# Nanobody substitutions against an Arachis transcription elongation factor

The target is transcription elongation factor 1 homolog from Arachis.

Target sequence: MGKRKSRKKTAAPKKKREKLETVFSCPFCNHENSVECHICDGFSDMKNMIGELACRICQESFSTAITALSEPIDIYSEWIDECERVNKLEEEGEEA

Starting nanobody, numbered sequentially along its chain: EVQLVESGGGLVQAGESLRLSCAASGSLSSYSIMGWYRQPPGKQREGVAAIFSNGGTMYAESVKGRFAISKANAKNTVYLQMNSLRPEDTAVYYCKVERAFKDYWGQGTQVTVSS

Folding the sequences together gives this model.
Amino acid sequence: MGKRKSRKKTAAPKKKREKLETVFSCPFCNHENSVECHICDGFSDMKNMIGELACRICQESFSTAITALSEPIDIYSEWIDECERVNKLEEEGEEA
Amino acid sequence: EVQLVESGGGLVQAGESLRLSCAASGSLSSYSIMGWYRQPPGKQREGVAAIFSNGGTMYAESVKGRFAISKANAKNTVYLQMNSLRPEDTAVYYCKVERAFKDYWGQGTQVTVSS
């Protein structure tokens, strides 16, 4: 074991992601059961958590602040709402 | 694949301001969350601020009201405006971005606040 190695440069925090089971279809590529949901703690001195979604097929992803009471469907609904909002802006030909 | 280039760190006096920049390779729209973390001397790395792709933000309580995170998608750059700096803000500051459950970190930039 090398003495000088050592330190565990343990400084890099490991955000512990918890995978939740889902059956959601991707709003971009429409593949069924393609969206994974993970949750993790937010910052160490914050009360919020972060919900994360990503499609295994096309890699589109979404994140948002959540609480301990949030369920995967709640996070997914936010993603769908955001997609609809963005599509609405594109349909109106958003002007600068 | 993902490269992050941080800048703007340095030595300042208490009460002064600094702005950190993090230029990312690739489009910022491809990251679901972007943020800043810091590691104070002798402590674990802690979150400072984050911005979601939809523009929502999150701040550590210790910096709320003093720091502001923002992004410029056209420049693929995330910023941290740090106002009213205090000696306890002294740390190495790291940029992080996330995409599809993967984290990408910058090398860190030193911020030192002297009294």

Nothing here was measured in the laboratory: all structures and effects on binding are computed predictions.

Design 1. Changing the nanobody's Ser32 to Glu, in CDR1, gives a design inferior by the score to the starting sequence. Serine packs against target Ser61 and Phe62 and hydrogen-bonds to Ser63, all on one strand. Glutamate makes hydrogen bonds to Ser61, Ser63 and the backbone of Phe62, but no longer packs on Phe62. The added bonds may not repay the cost of fitting a longer, charged side chain against this strand.

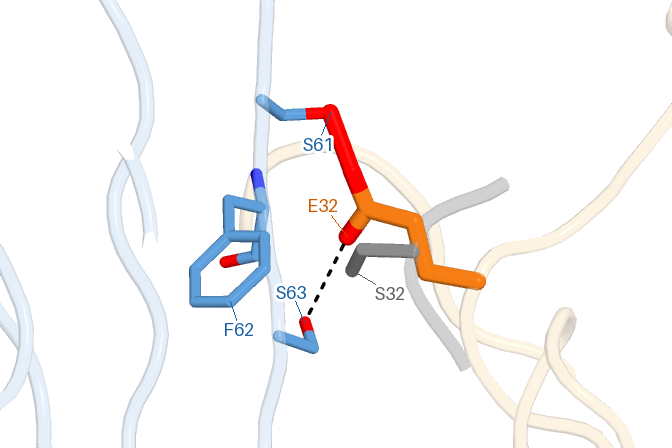
Ser32 to Glu beside target Ser61, Phe62 and Ser63, with the old side chain gray, the new one orange and the target's residues blue. Only one of the repeated predictions is pictured each time, with dashes for its possible hydrogen bonds; the description keeps to bonds found in a majority of the models.

Design 2. Lys96 to Met, in CDR3, leaves the score about level. The lysine lies near the target's Lys15, a pairing of like charges, whereas methionine makes no lasting contact. Removing that pairing brings no evident benefit, so any repulsion is probably weak. The starting sequence remains the parent sequence, on which the next design is built.

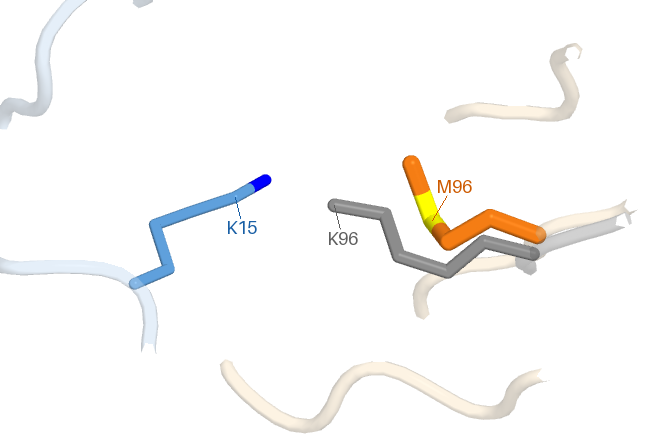
Lys96 to Met, shown with target Lys15.

Design 3. With Met34 to Ile in CDR1, the design is superior by the score and becomes the parent sequence. Neither residue has a steady contact with the target. The change appears in CDR2, where the nanobody's Ser53 gains packing and a backbone-to-backbone hydrogen bond with target Ser63. Position 34 usually points into a nanobody's core, so isoleucine may act indirectly, by adjusting how the loops sit.

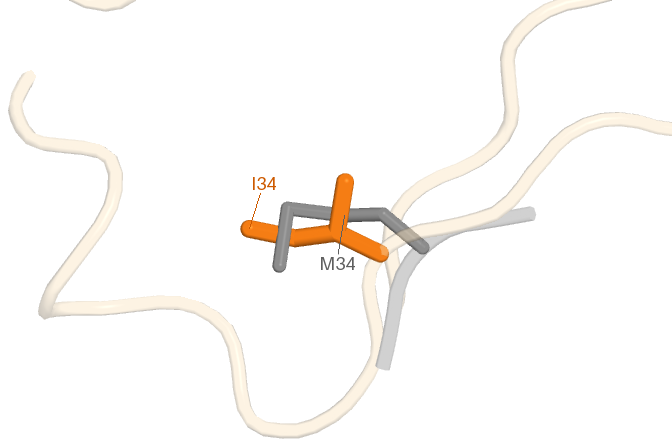
Met34 to Ile, with no target residue near enough to be drawn.

Design 4. Glu98 to Tyr, in CDR3, is far inferior by the score. In the parent sequence, glutamate forms salt bridges with Lys15 and Arg17 in a target loop, while also lying near the target's negative Glu52. The tyrosine variant cannot be placed on the target with confidence, so its contacts are unknown. A bulky, neutral ring may be a poor match for a spot surrounded by charges.

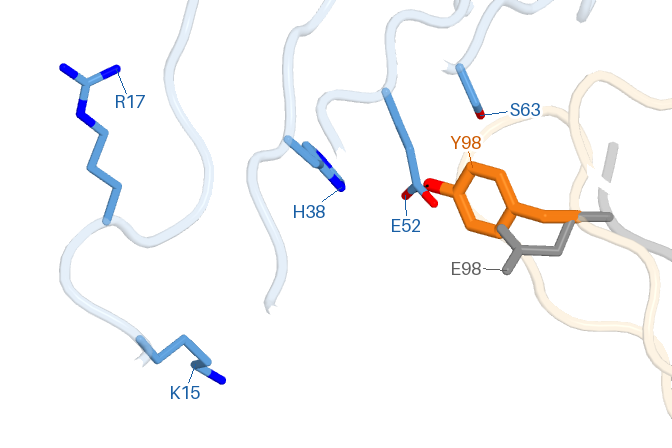
Glu98 to Tyr among target Lys15, Arg17, His38, Glu52 and Ser63.

Design 5. Ile33 to Glu in CDR1 and Lys102 to Ile in CDR3 together prove superior by the score, and both enter the parent sequence. Ile33 packs on target Glu52 and Ser63; glutamate trades this for a salt bridge with Lys15, despite the like charge of Glu52 nearby. Position 102 has no persistent contact before or after. Elsewhere, the nanobody's Ala100 gains a backbone hydrogen bond to target Ser61, its Glu61 comes near the similarly charged target Asp45, and its Ser53 loses packing and some hydrogen bonding with Ser63. The new salt bridge is a plausible contributor, but neither substitution is tested alone.

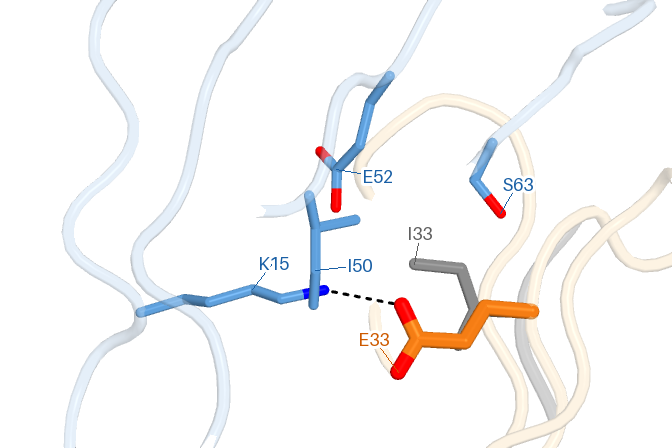
Ile33 to Glu with target Lys15, Ile50, Glu52 and Ser63.

Design 6. The score rates Ser32 to Thr as inferior to the parent sequence. Threonine keeps serine's packing on target Ser61 and Phe62 and the backbone hydrogen bond to Ser63. However, the nanobody's Ala100 loses its bond to Ser61, while its Ser53 regains packing on Ser63. Even an added methyl group may be enough to disturb how neighboring loops meet the strand.

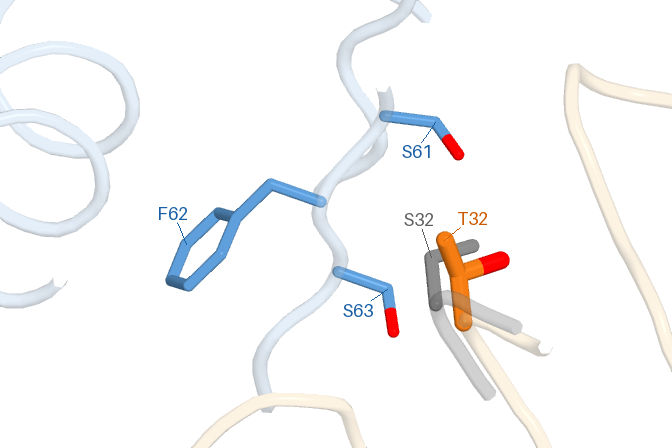
Ser32 to Thr against target Ser61, Phe62 and Ser63.

Design 7. Glu98 to Arg reverses a charge and scores about the same as the parent sequence, which is kept. The salt bridges to target Lys15 and Arg17 give way to packing and a salt bridge with target Glu52, with Arg17 now a like-charged neighbor. The nanobody's Glu33 loses its bridge to Lys15, its Lys96 is no longer near Lys15, and its Arg45 leaves target Pro13. Because the target offers both signs of charge here, either glutamate or arginine can find a partner, which may explain why both fare better than tyrosine.

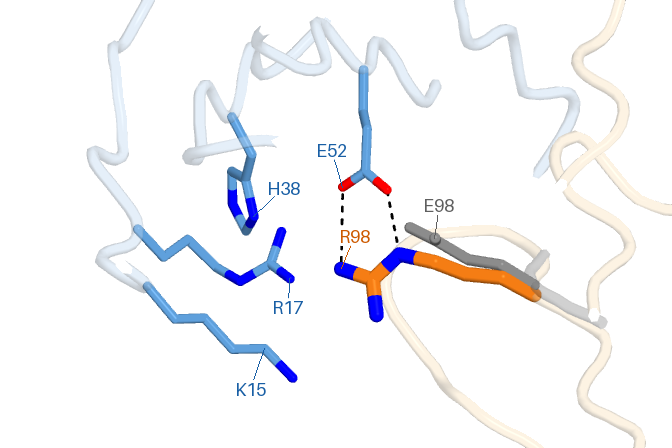
Ser­ving as neighbors to Glu98 to Arg are target Lys15, Arg17, His38 and Glu52.

Design 8. Substituting Ser32 to Tyr makes the design far inferior by the score. Serine's packing on target Ser61 and Phe62 and the backbone hydrogen bond to Ser63 disappear, and tyrosine establishes no steady contact in their place. Together with the glutamate and threonine results, this suggests a snug site with little room beyond a serine.

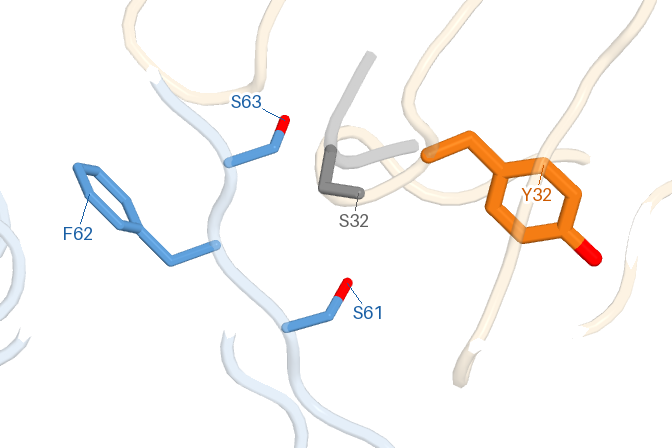
Ser32 to Tyr next to target Ser61, Phe62 and Ser63.

Design 9. Ala100 to Gln, in CDR3, comes out far inferior by the score. Alanine packs on target Gln59 and hydrogen-bonds through its backbone to Ser61. Glutamine still packs on Gln59 and reaches the backbones of target Cys55 and Gln59, but the bond to Ser61 is lost. The nanobody's Asn54 also gains packing on target Phe62. The longer side chain may pull CDR3 out of its close fit, although the contacts do not fully explain so large a drop.

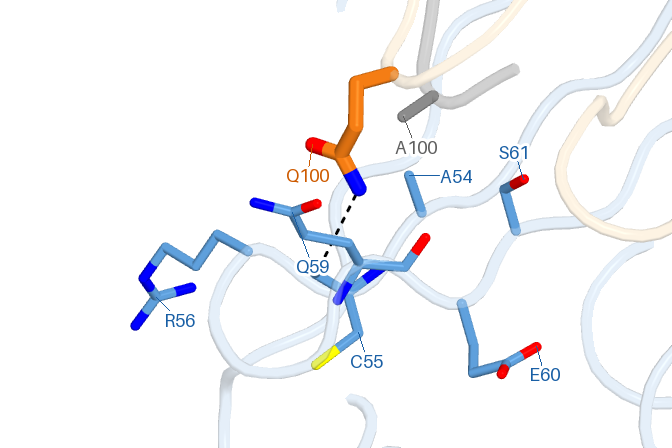
Ala100 to Gln with target Cys55, Gln59, Ser61 and their neighbors.

Design 10. Pairing Ser32 to Gly with Met58 to Leu, in CDR2, is inferior by the score. Glycine retains the backbone hydrogen bond to target Ser63 but gives up packing on Ser61 and Phe62. Methionine lies across target Gly42, Phe43, Asn48, Ile50 and Ala65, while the shorter, branched leucine reaches only Phe43 and Asn48. The nanobody's Ser30 and Glu33 gain backbone hydrogen bonds to the target strand, but its Glu98 loses both salt bridges and its Arg45 leaves target Pro13. Reduced packing at either substituted position could be responsible.

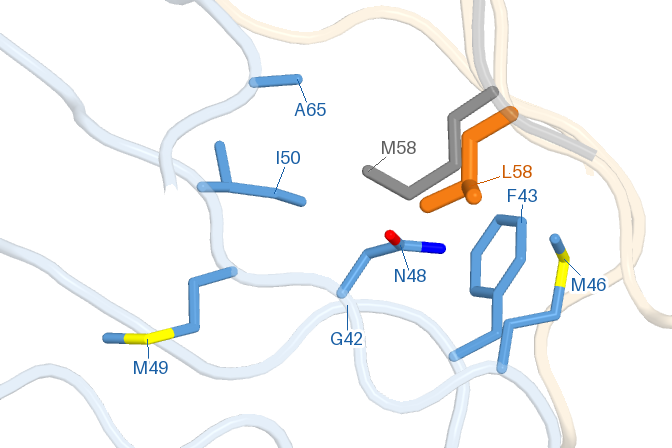
Met58 to Leu near target Gly42, Phe43, Asn48, Ile50 and Ala65.

Design 11. Two CDR3 substitutions, Phe101 to Asn and Asp103 to Tyr, yield a design far inferior by the score. In the parent sequence, Phe101 rests on target strand residues Glu36, His38, Glu52, Leu53 and Ala54, and Asp103 forms a salt bridge with target Arg17. No reliable pose emerges for the variant. It removes both a broad packing surface and a charge partner, and their effects cannot be separated.

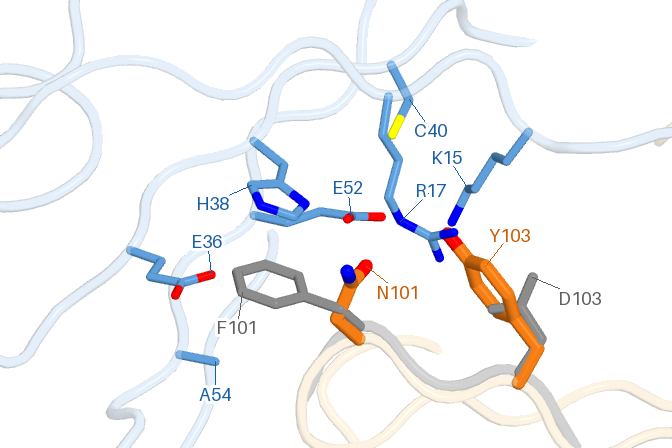
Phe101 to Asn and Asp103 to Tyr, laid onto the parent sequence's pose, with target Arg17, Glu36, His38, Glu52 and Ala54.

Design 12. On its own, Phe101 to Val is inferior by the score. Valine touches target Arg17 and His38, but loses the ring's contacts with Glu36, Glu52, Leu53 and Ala54. Both side chains are hydrophobic, so size and shape probably matter: a flat ring can span a surface that a short, branched group cannot.

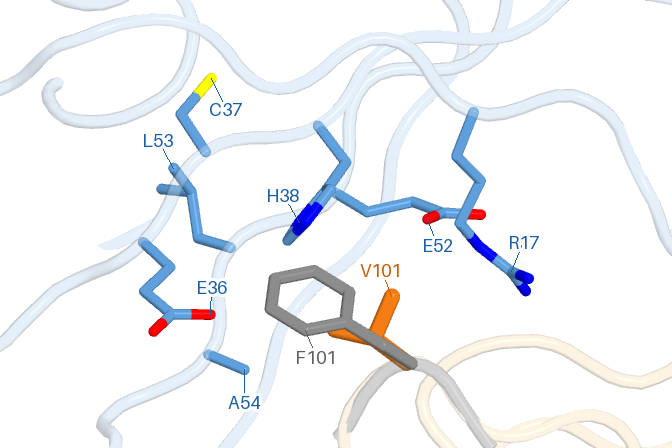
Phe101 to Val with target Arg17, Glu36, His38, Glu52, Leu53 and Ala54.

Design 13. In CDR2, Phe52 to His combined with Met58 to Leu is far inferior by the score. The original side chains share a patch, with Phe52 on target Ile50, Ser63, Thr64 and Ala65, and Met58 also touching Ile50 and Ala65. The variant's placement is too uncertain to read contacts from. A smaller, more polar ring and a shorter neighbor may together leave this patch poorly covered.

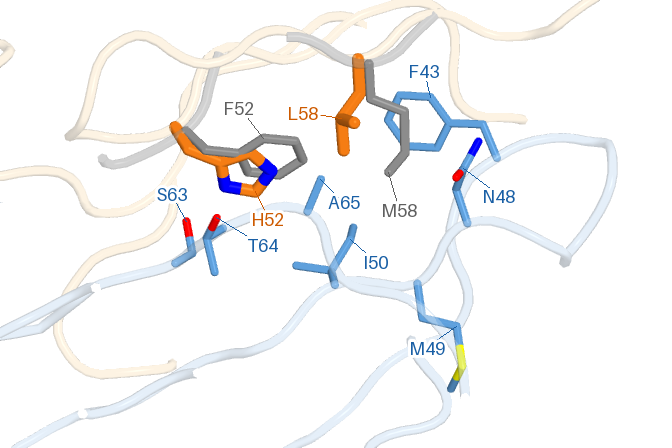
Phe52 to His and Met58 to Leu, overlaid on the parent sequence's pose, with target Phe43, Asn48, Ile50, Ser63, Thr64 and Ala65.

Design 14. Ala50 to Ile, also in CDR2, ranks as inferior by the score. Both residues pack on target Phe43, so the extra bulk finds no new partner. Meanwhile, the nanobody's Ser53 loses its backbone-to-backbone bond with target Ser63, its Asn54 loses a hydrogen bond to Thr64, and its Met58 leaves Gly42. Isoleucine seems to act as a wedge that holds the rest of CDR2 away.

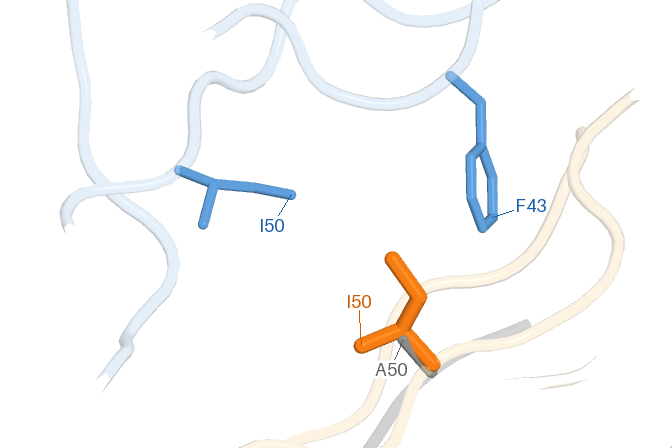
Ala50 to Ile facing target Phe43 and Ile50.

Design 15. The design carrying Ser32 to Arg and Phe101 to Asp is far inferior by the score. It has no trustworthy pose to compare with the parent sequence, where Ser32 fits against target Ser61 through Ser63 and Phe101 covers His38 and its neighbors. Arginine may crowd the first site, while aspartate would replace a ring with a negative charge near target Glu36 and Glu52. Either could account for the result.

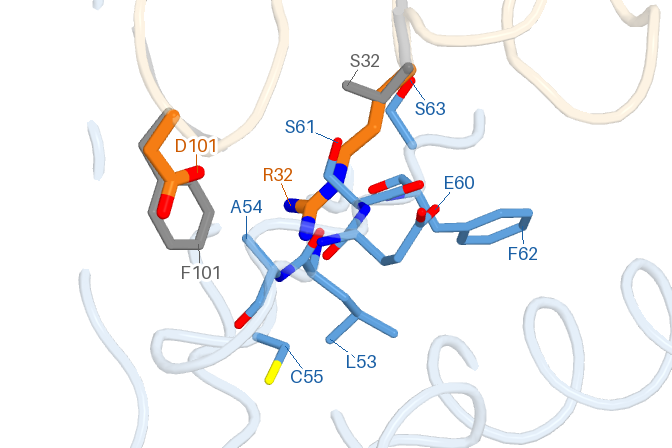
Ser32 to Arg and Phe101 to Asp, placed on the parent sequence's pose, with target Leu53, Ala54, Ser61, Phe62 and Ser63.

Design 16. Phe52 to Tyr adds only a hydroxyl group and is inferior by the score. The ring still packs on target Ile50 and Ser63 but loses Thr64 and Ala65, and the nanobody's Ser53 picks up packing on Ser63. The hydroxyl finds no hydrogen-bond partner on the target and may shift the ring off part of its patch.

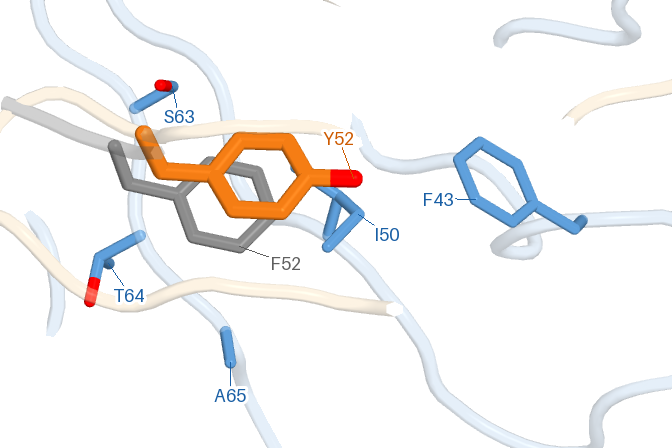
Phe52 to Tyr with target Phe43, Ile50, Ser63, Thr64 and Ala65.

Design 17. By the score, Met58 to Tyr with Phe101 to Leu is far inferior. The prediction settles on no dependable arrangement of the complex. Both substitutions reshape broad contacts, those of Met58 around target Phe43 and Ile50 and those of Phe101 around target His38 and Ala54. Keeping these positions largely hydrophobic is apparently not enough, though the fault cannot be assigned to one of them.

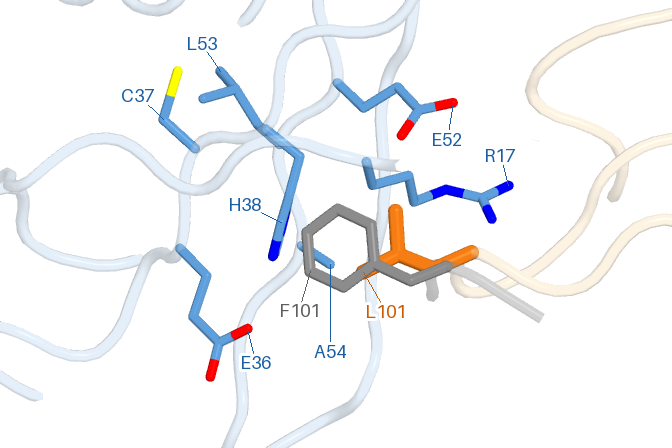
Phe101 to Leu with target Arg17, Glu36, His38, Glu52, Leu53 and Ala54.

Design 18. Phe52 to Leu produces a design inferior by the score. Leucine keeps target Thr64 and Ala65 but loses Ile50 and Ser63, the reverse of what tyrosine does. The nanobody's Asn54 also loses its bond to Thr64, and its Met58 comes off target Gly42. Among the residues tried, phenylalanine alone appears to span the whole patch.

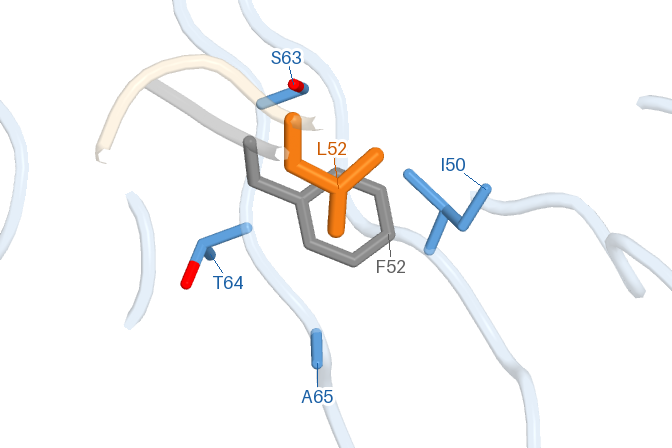
Phe52 to Leu against target Ile50, Ser63, Thr64 and Ala65.

Design 19. Phe101 to Arg is far inferior by the score. Arginine forms a salt bridge with target Glu36 and both packs on and hydrogen-bonds to His38, but it lies near the positive Arg17 and abandons Glu52, Leu53 and Ala54. The nanobody shifts on the target, with its Arg45 leaving Pro13 and its Ser53 losing the backbone-to-backbone bond with Ser63. The new polar contacts seem a poor exchange for the ring's broad packing.

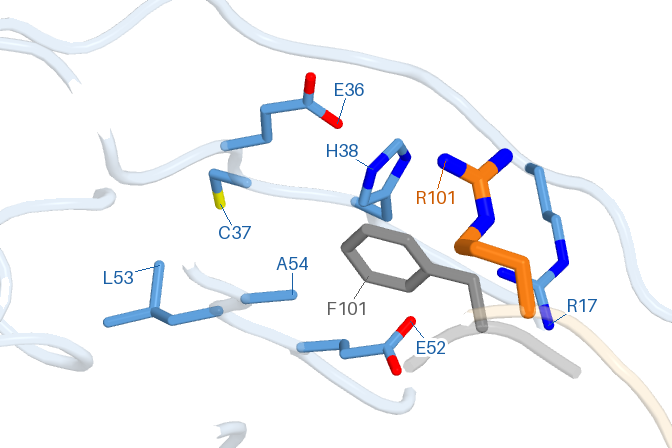
Phe101 to Arg among target Arg17, Glu36, His38, Glu52, Leu53 and Ala54.

The best overall is design 5, which carries Ile33 to Glu, Met34 to Ile and Lys102 to Ile. It is far superior to the starting nanobody by the score, and its interface is predicted with moderate confidence.

Final sequence: EVQLVESGGGLVQAGESLRLSCAASGSLSSYSEIGWYRQPPGKQREGVAAIFSNGGTMYAESVKGRFAISKANAKNTVYLQMNSLRPEDTAVYYCKVERAFIDYWGQGTQVTVSS

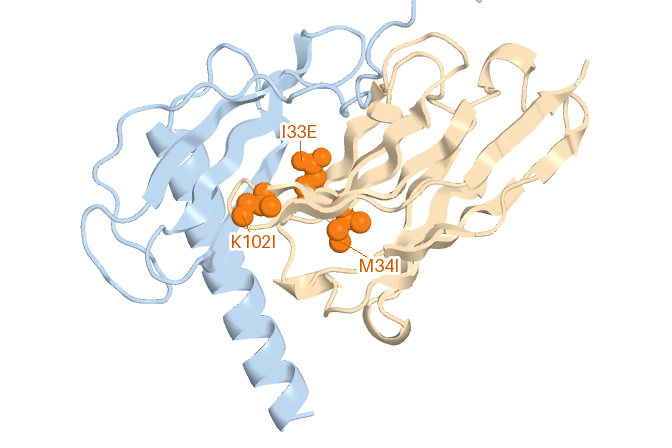
The whole final complex, with the target pale blue, the nanobody pale orange and the side chains that differ from the start as orange spheres.

Against this target, the predictions favor phenylalanine at two nanobody positions: 101, covering the target strands around His38 and Ala54, and 52, spanning target Ile50 and Ser63 through Ala65. Every replacement tried at either position is inferior. Met58 extends the second patch toward target Phe43 and is worth keeping, although it is only ever changed alongside another residue. Framework Tyr37 also packs on target Phe43, and framework Arg45 and Trp105 on Ala12, but these are untested.

Where the nanobody lies close to the target, the predictions favor small side chains: Ser32, Ala50 and Ala100. These appear to preserve the hydrogen bonds along target Ser61 through Thr64. Near target Lys15 and Arg17, the best design presents the acidic Glu33, Glu98 and Asp103, although arginine at 98 does about as well, pairing with target Glu52 instead. Away from direct contact, Ile34 is favored, while Ile102 is supported only in combination with Glu33.

The changes to avoid are added bulk at nanobody positions 32, 50 and 100, tyrosine at 98, and any trade of the phenylalanines' broad packing for a smaller side chain or new polar contacts.